Interviewer: A tyrosine on one strand of the target, a Bacillota phosphoesterase, lies under two loops of this nanobody.

The target sequence is: MKIAVLGDSHGQTENIDWAMESIAAEDIDYIIHTGDNFDDMKYIAENSDVKTIGVRGNYDTHPEGKDELLETFGEKKFFVTHGHRYGVKYGLEKIFYRGKELEADVVIFGHSHVPHYSIEEGMILLNPGSISIPRGNSSKCYAIITIDEDISVAFVEL

The starting nanobody is: QVQLQESGGGLVQAGGSLRLSCAASGSIPRNSVLTWYRQAPGKQREWVATMFETISPTYASSVEGRFTLSRDNAKNTVYLQMNSLKPEDTAVYYCNLPYRRHAYWGQGTQVTVSS

How do they meet?

Designer: Every structure and effect here is computed, not measured. Numbering runs sequentially along each chain, with no antibody scheme. That tyrosine, Tyr117, meets the binder's Val33 in CDR1 and Pro98 in CDR3. CDR2 covers the target's Pro115 and Phe155, while framework Arg45 forms a salt bridge with the target's Glu120. Each trial mutates the reference, the best design so far.

Interviewer: What happens to predicted binding if we go with Phe52Ser+His102Phe?

Designer: It gets weaker. Phe52 in CDR2 rests against the target's Pro115 and Phe155, and His102 in CDR3 only grazes its Ile119. The variant has no reliable pose. Losing the ring at 52 may be responsible, but this trial cannot separate the mutations.

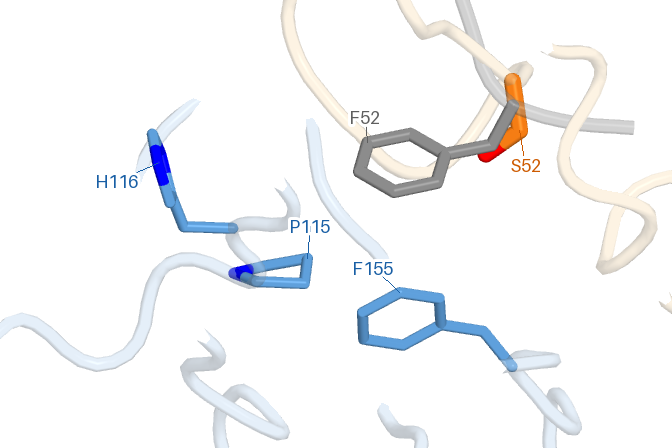
Phe52Ser near Pro115, His116 and Phe155, with the old side chain gray, the new one orange and target residues blue. Each close-up shows one of several predicted models, with close polar atoms joined by dashes; the description keeps to bonds found in a majority of the models.

Interviewer: Does binding get worse or better with Thr58Val?

Designer: Better, the prediction says. This CDR2 position keeps the target's Val114 and Pro115 and adds Ser138, while the binder's Glu64 gains a hydrogen bond to Asn137. Replacing a hydroxyl with a methyl probably suits the nonpolar valine and proline. Val58 joins the reference.

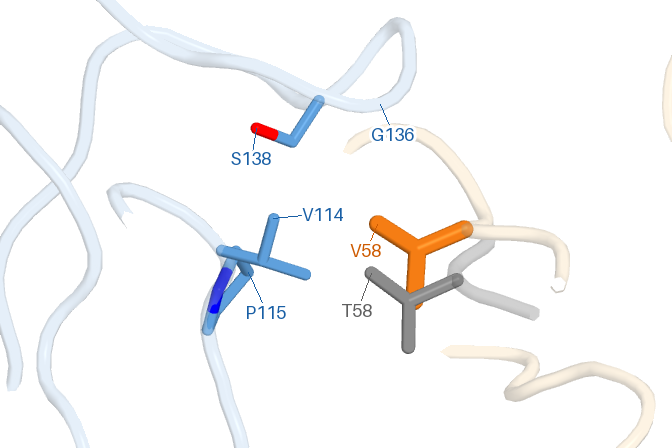
Thr58Val beside the target's Val114, Pro115, Gly136 and Ser138.

Interviewer: What happens to binding in the Pro98Ala variant?

Designer: It is expected to go up. Alanine lies against the target's Tyr117 and Ile119, as proline does. Further along CDR3, Arg100 gains a backbone hydrogen bond to Tyr117 and contact with Ser152, and Arg101 reaches Ile124. Removing proline's constraint may let the loop settle closer. Ala98 is kept.

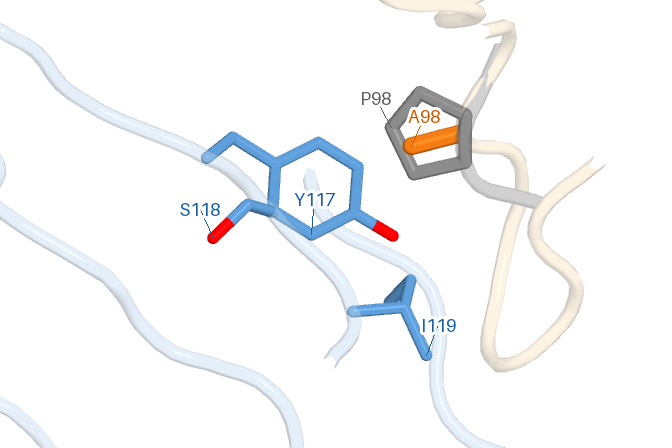
Pro98Ala with the target's Tyr117, Ser118 and Ile119.

Interviewer: And if we go with Phe52Ile?

Designer: Predicted binding gets much weaker, and no dependable pose emerges. Isoleucine is hydrophobic too, so that property alone seems insufficient. The target's Pro115 and Phe155 probably need the flat aromatic face of phenylalanine.

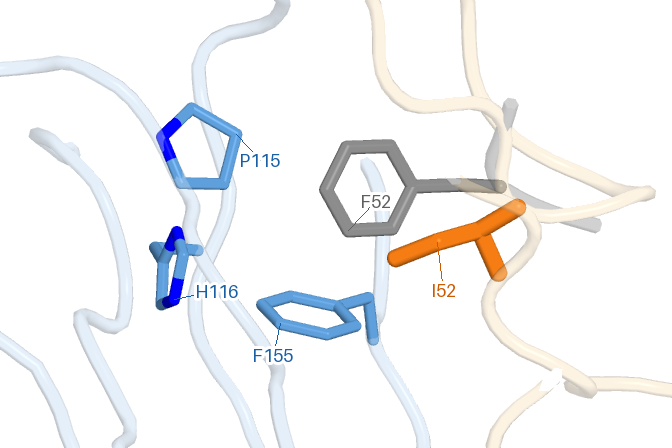
Phe52Ile laid onto the reference pose, near the target's Pro115, His116 and Phe155.

Interviewer: Is Asn31Ser worse or better?

Designer: Worse, as modelled. Asn31 in CDR1 sits against the target's Ala154, whereas serine merely brushes Tyr117, Val153 and Ala154. It may be too short to keep that contact snug.

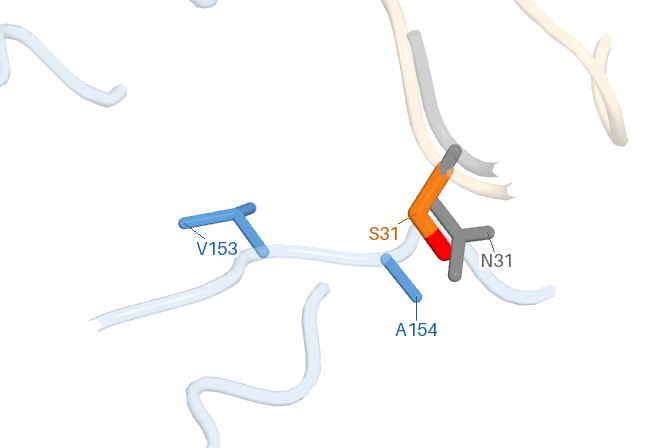
Asn31Ser next to the target's Val153 and Ala154.

Interviewer: What happens in the Phe52Arg+Arg100Met variant?

Designer: Predicted binding drops sharply, with no trustworthy pose. Arg52 puts a charge where the ring meets the target's Pro115 and Phe155. Met100 removes the charge from a residue that pairs with Asp148 and lies along Asp150, Ile151 and Ser152. Either could hurt, though the isoleucine trial shows that losing Phe52 can be enough.

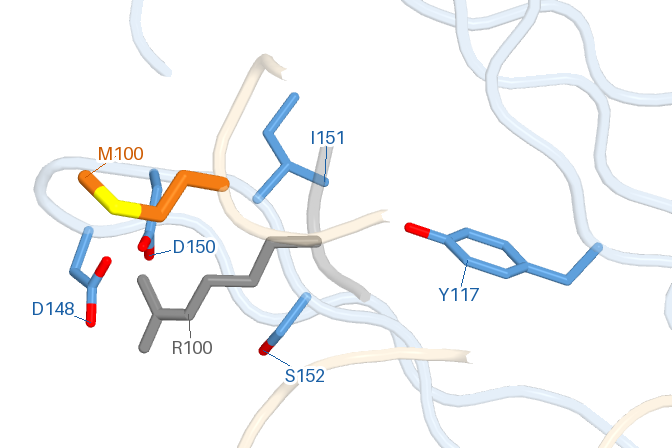
Arg100Met among the target's Tyr117, Asp148, Asp150, Ile151 and Ser152.

Interviewer: What if we go with Ile55Tyr?

Designer: Binding is predicted to get far weaker. Ile55 in CDR2 nestles among the target's Pro115, Ser139, Cys141, Phe155 and Glu157. With tyrosine, the binder finds no convincing placement, suggesting that a long, rigid ring does not fit there.

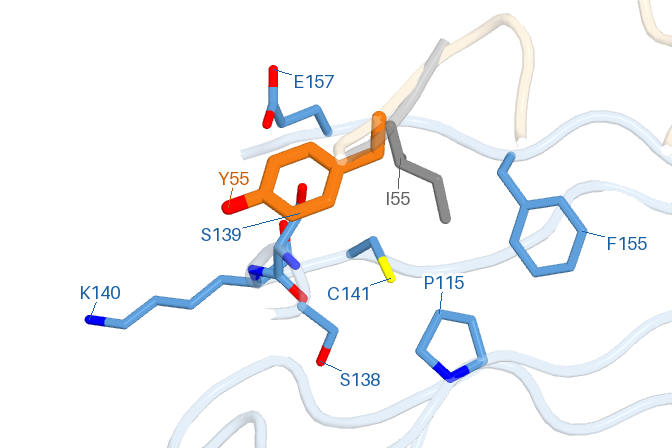
Ile55Tyr laid onto the reference pose, with the target's Pro115, Ser138, Ser139, Lys140, Cys141, Phe155 and Glu157.

Interviewer: Does Ala98Trp make binding worse or better?

Designer: Much worse, by prediction, and the pose becomes uncertain. Alanine's methyl already meets the target's Tyr117 and Ile119, so there is probably no room for tryptophan's double ring.

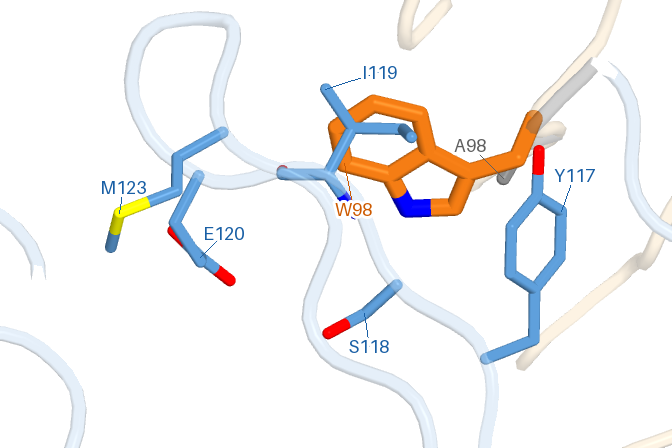
Ala98Trp laid onto the reference pose, near the target's Tyr117, Ser118, Ile119, Glu120 and Met123.

Interviewer: What happens to binding with Ala103Trp?

Designer: It is expected to fall steeply. Ala103 in CDR3 only skims the target's Ile119, and the variant has no reliable pose. A light contact need not mean spare room: tryptophan may crowd the target or reshape the loop.

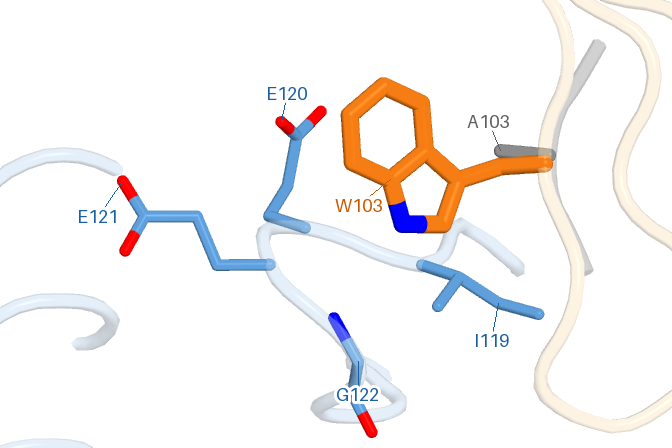
Ala103Trp by the target's Ile119, Glu120, Glu121 and Gly122.

Interviewer: And if we go with Thr54Leu?

Designer: Computed binding gets much weaker. Thr54 in CDR2 hydrogen-bonds to the backbone of the target's Phe155. Leucine's side chain cannot do that, and it hardly reaches Phe155 and Glu157. This strand seems to need a polar partner.

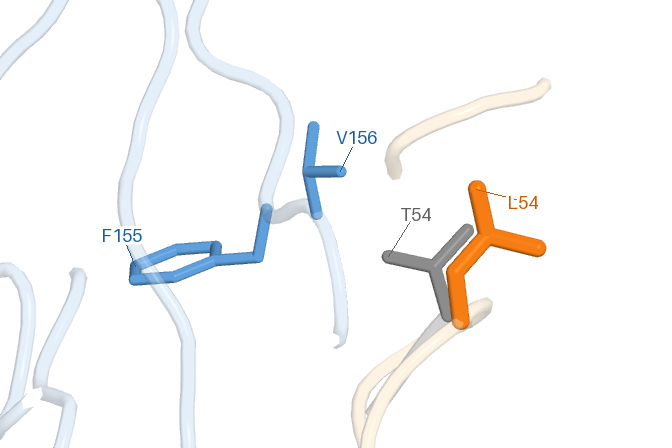
Thr54Leu alongside the target's Phe155 and Val156.

Interviewer: Is binding worse or better with Tyr99Trp?

Designer: Better, according to the prediction. Tyrosine at this CDR3 position grazes the target's Tyr117, and tryptophan grazes both Tyr117 and Ile119. Such faint contacts explain little, though the larger ring might support the loop's shape. Trp99 enters the reference.

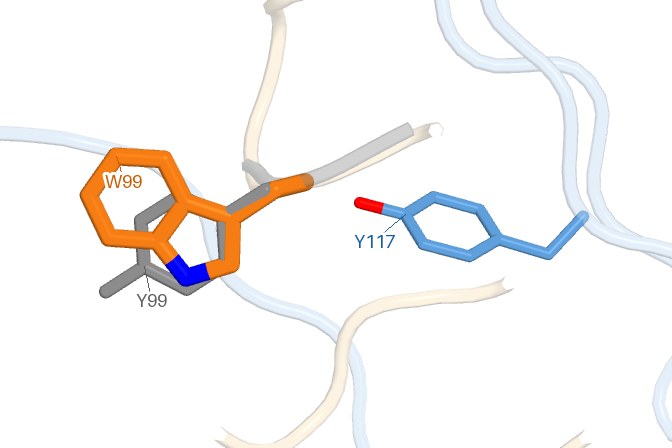
Tyr99Trp near the target's Tyr117.

Interviewer: What happens in the Asn31Arg variant?

Designer: Predicted binding goes down. Arginine keeps the contact with the target's Ala154, but the binder's Ile55 loses its contact with Ser139, Ser56 its backbone hydrogen bond to Ser139, and Glu64 its bond to Asn137. The long side chain may nudge the binder. Asparagine outperforms both a shorter and a longer replacement.

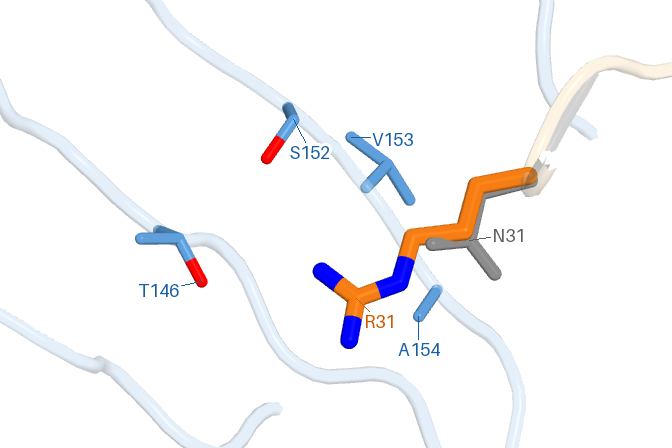
Asn31Arg with the target's Thr146, Ser152, Val153 and Ala154.

Interviewer: What if we go with Ala98His?

Designer: Modelled binding gets far weaker. Where alanine now just rests on the target's Tyr117, histidine hydrogen-bonds to that residue's backbone and presses on Ser118 and Ile119. Added contacts do not guarantee improvement. Together with proline and tryptophan, this suggests a tight spot that suits a small residue.

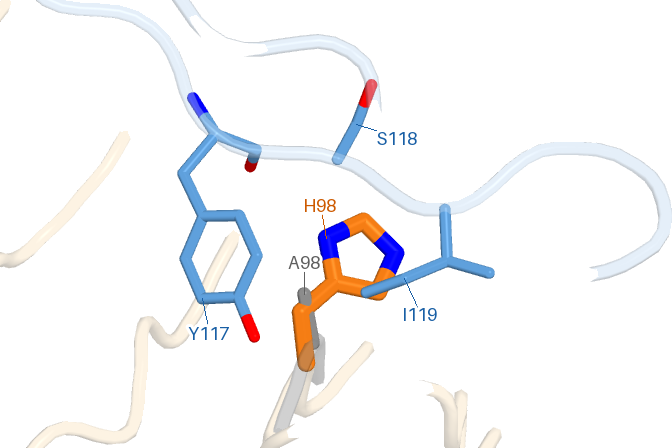
Ala98His against the target's Tyr117, Ser118 and Ile119.

Interviewer: Does Trp99Met come out worse or better?

Designer: Far worse, as computed. Methionine brushes the target's Tyr117 and Ile119 just as tryptophan does, but its neighbors rearrange. The binder's Ala98 gains Ile119, Arg100 loses Ser152, and Arg101 trades Ile124 for Asp150. That fits the idea that position 99 helps shape CDR3.

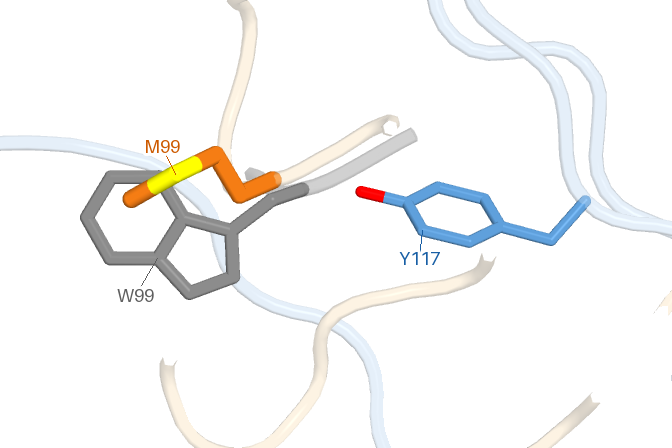
Trp99Met near the target's Tyr117.

Interviewer: What happens to binding with Trp99Leu?

Designer: It is predicted to go down, though less than with methionine. The light touches on the target's Tyr117 and Ile119 remain, so contacts do not account for the loss. Across the residues tried, a large aromatic ring seems preferred.

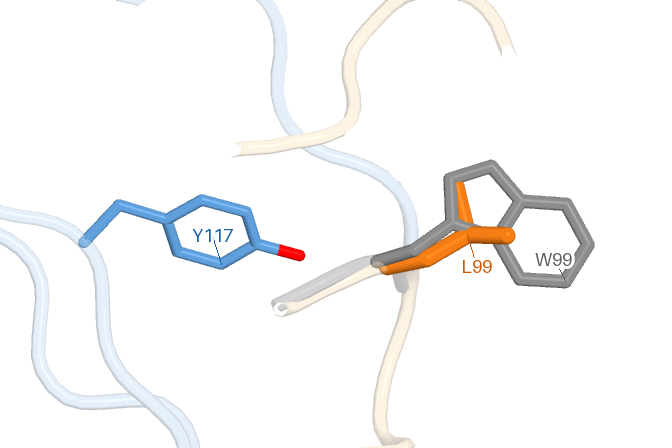
Trp99Leu near the target's Tyr117.

Interviewer: And if we go with Ser56Arg+Arg101His?

Designer: Predicted binding improves. In CDR2, Arg56 keeps the backbone hydrogen bond to the target's Ser139 and replaces serine's side-chain bond there with bonds to the backbone of Asn137 and Ser138. In CDR3, His101 keeps Ile124 and hydrogen-bonds to Asp150. It gives up arginine's salt bridge with Asp105 and contacts with Gly122 and Ile151, but also removes a positive charge near the target's Lys76. Either mutation could be helping, and both are carried forward.

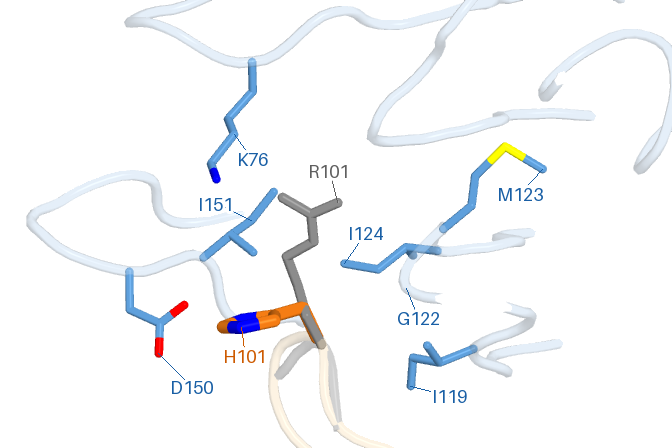
Arg101His amid the target's Lys76, Ile119, Gly122, Met123, Ile124, Asp150 and Ile151.

Interviewer: Is Arg56Pro worse or better?

Designer: Much worse, the prediction says. Arginine's hydrogen bonds to the target's Asn137, Ser138 and Ser139 vanish, and proline makes no lasting contact. The pose shifts, the binder's Ile55 loses Ser139, and Arg100 loses a salt bridge with Asp150. Proline lacks the backbone NH that both serine and arginine offer, and it may also distort CDR2.

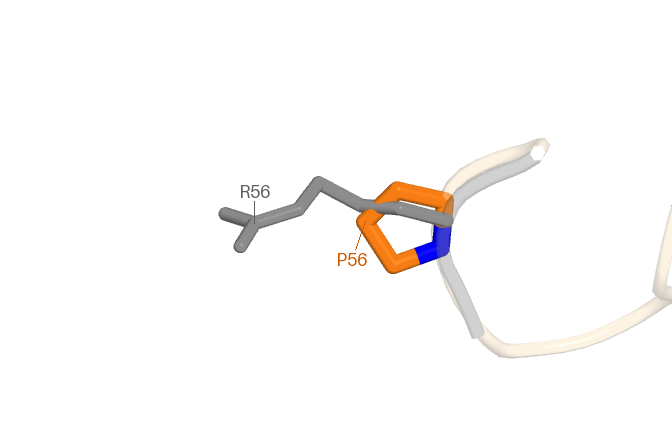
Arg56Pro with the reference binder laid onto the new pose, and no target residue close enough to be drawn.

Interviewer: Which design comes out best overall?

Designer: The one carrying Ser56Arg+Thr58Val+Pro98Ala+Tyr99Trp+Arg101His. It is predicted to bind far better than the start, with a confidently modelled interface.

Its sequence is: QVQLQESGGGLVQAGGSLRLSCAASGSIPRNSVLTWYRQAPGKQREWVATMFETIRPVYASSVEGRFTLSRDNAKNTVYLQMNSLKPEDTAVYYCNLAWRHHAYWGQGTQVTVSS

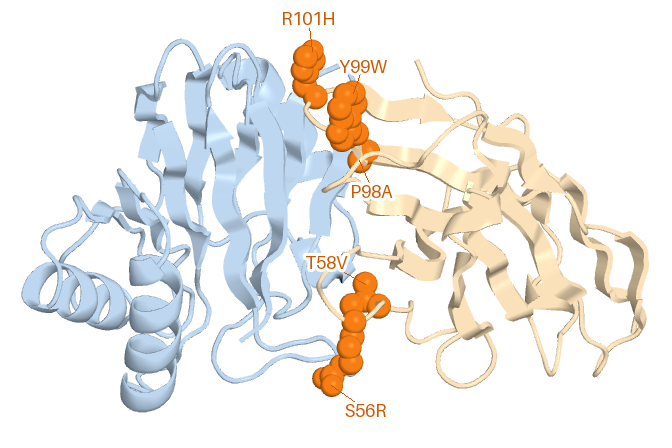
The whole final complex, with the target pale blue, the binder pale orange and side chains that differ from the start as orange spheres.

Interviewer: So what does this target want from a binder?

Designer: The predictions favor a close-fitting nonpolar CDR2 patch around the target's Val114, Pro115 and Phe155: aromatic Phe52, branched Ile55 and Val58. Beside it, they favor hydrogen bonds to target backbone, from Thr54 to Phe155 and from position 56, best tested as arginine alongside His101, to the Asn137 to Ser139 loop.

Near the target's Tyr117, they favor small Ala98 next to large aromatic Trp99, while medium-sized Asn31 suits Ala154. The binder's Arg100 and His101 supply charged and polar partners for Asp150. Val33 on Tyr117 and Arg45 on Glu120 persist, though neither is varied.

The predictions argue against removing the ring at 52, bulky rings at 55, 98 or 103, leucine at 54, proline at 56, aliphatic replacements at 99, and serine or arginine at 31.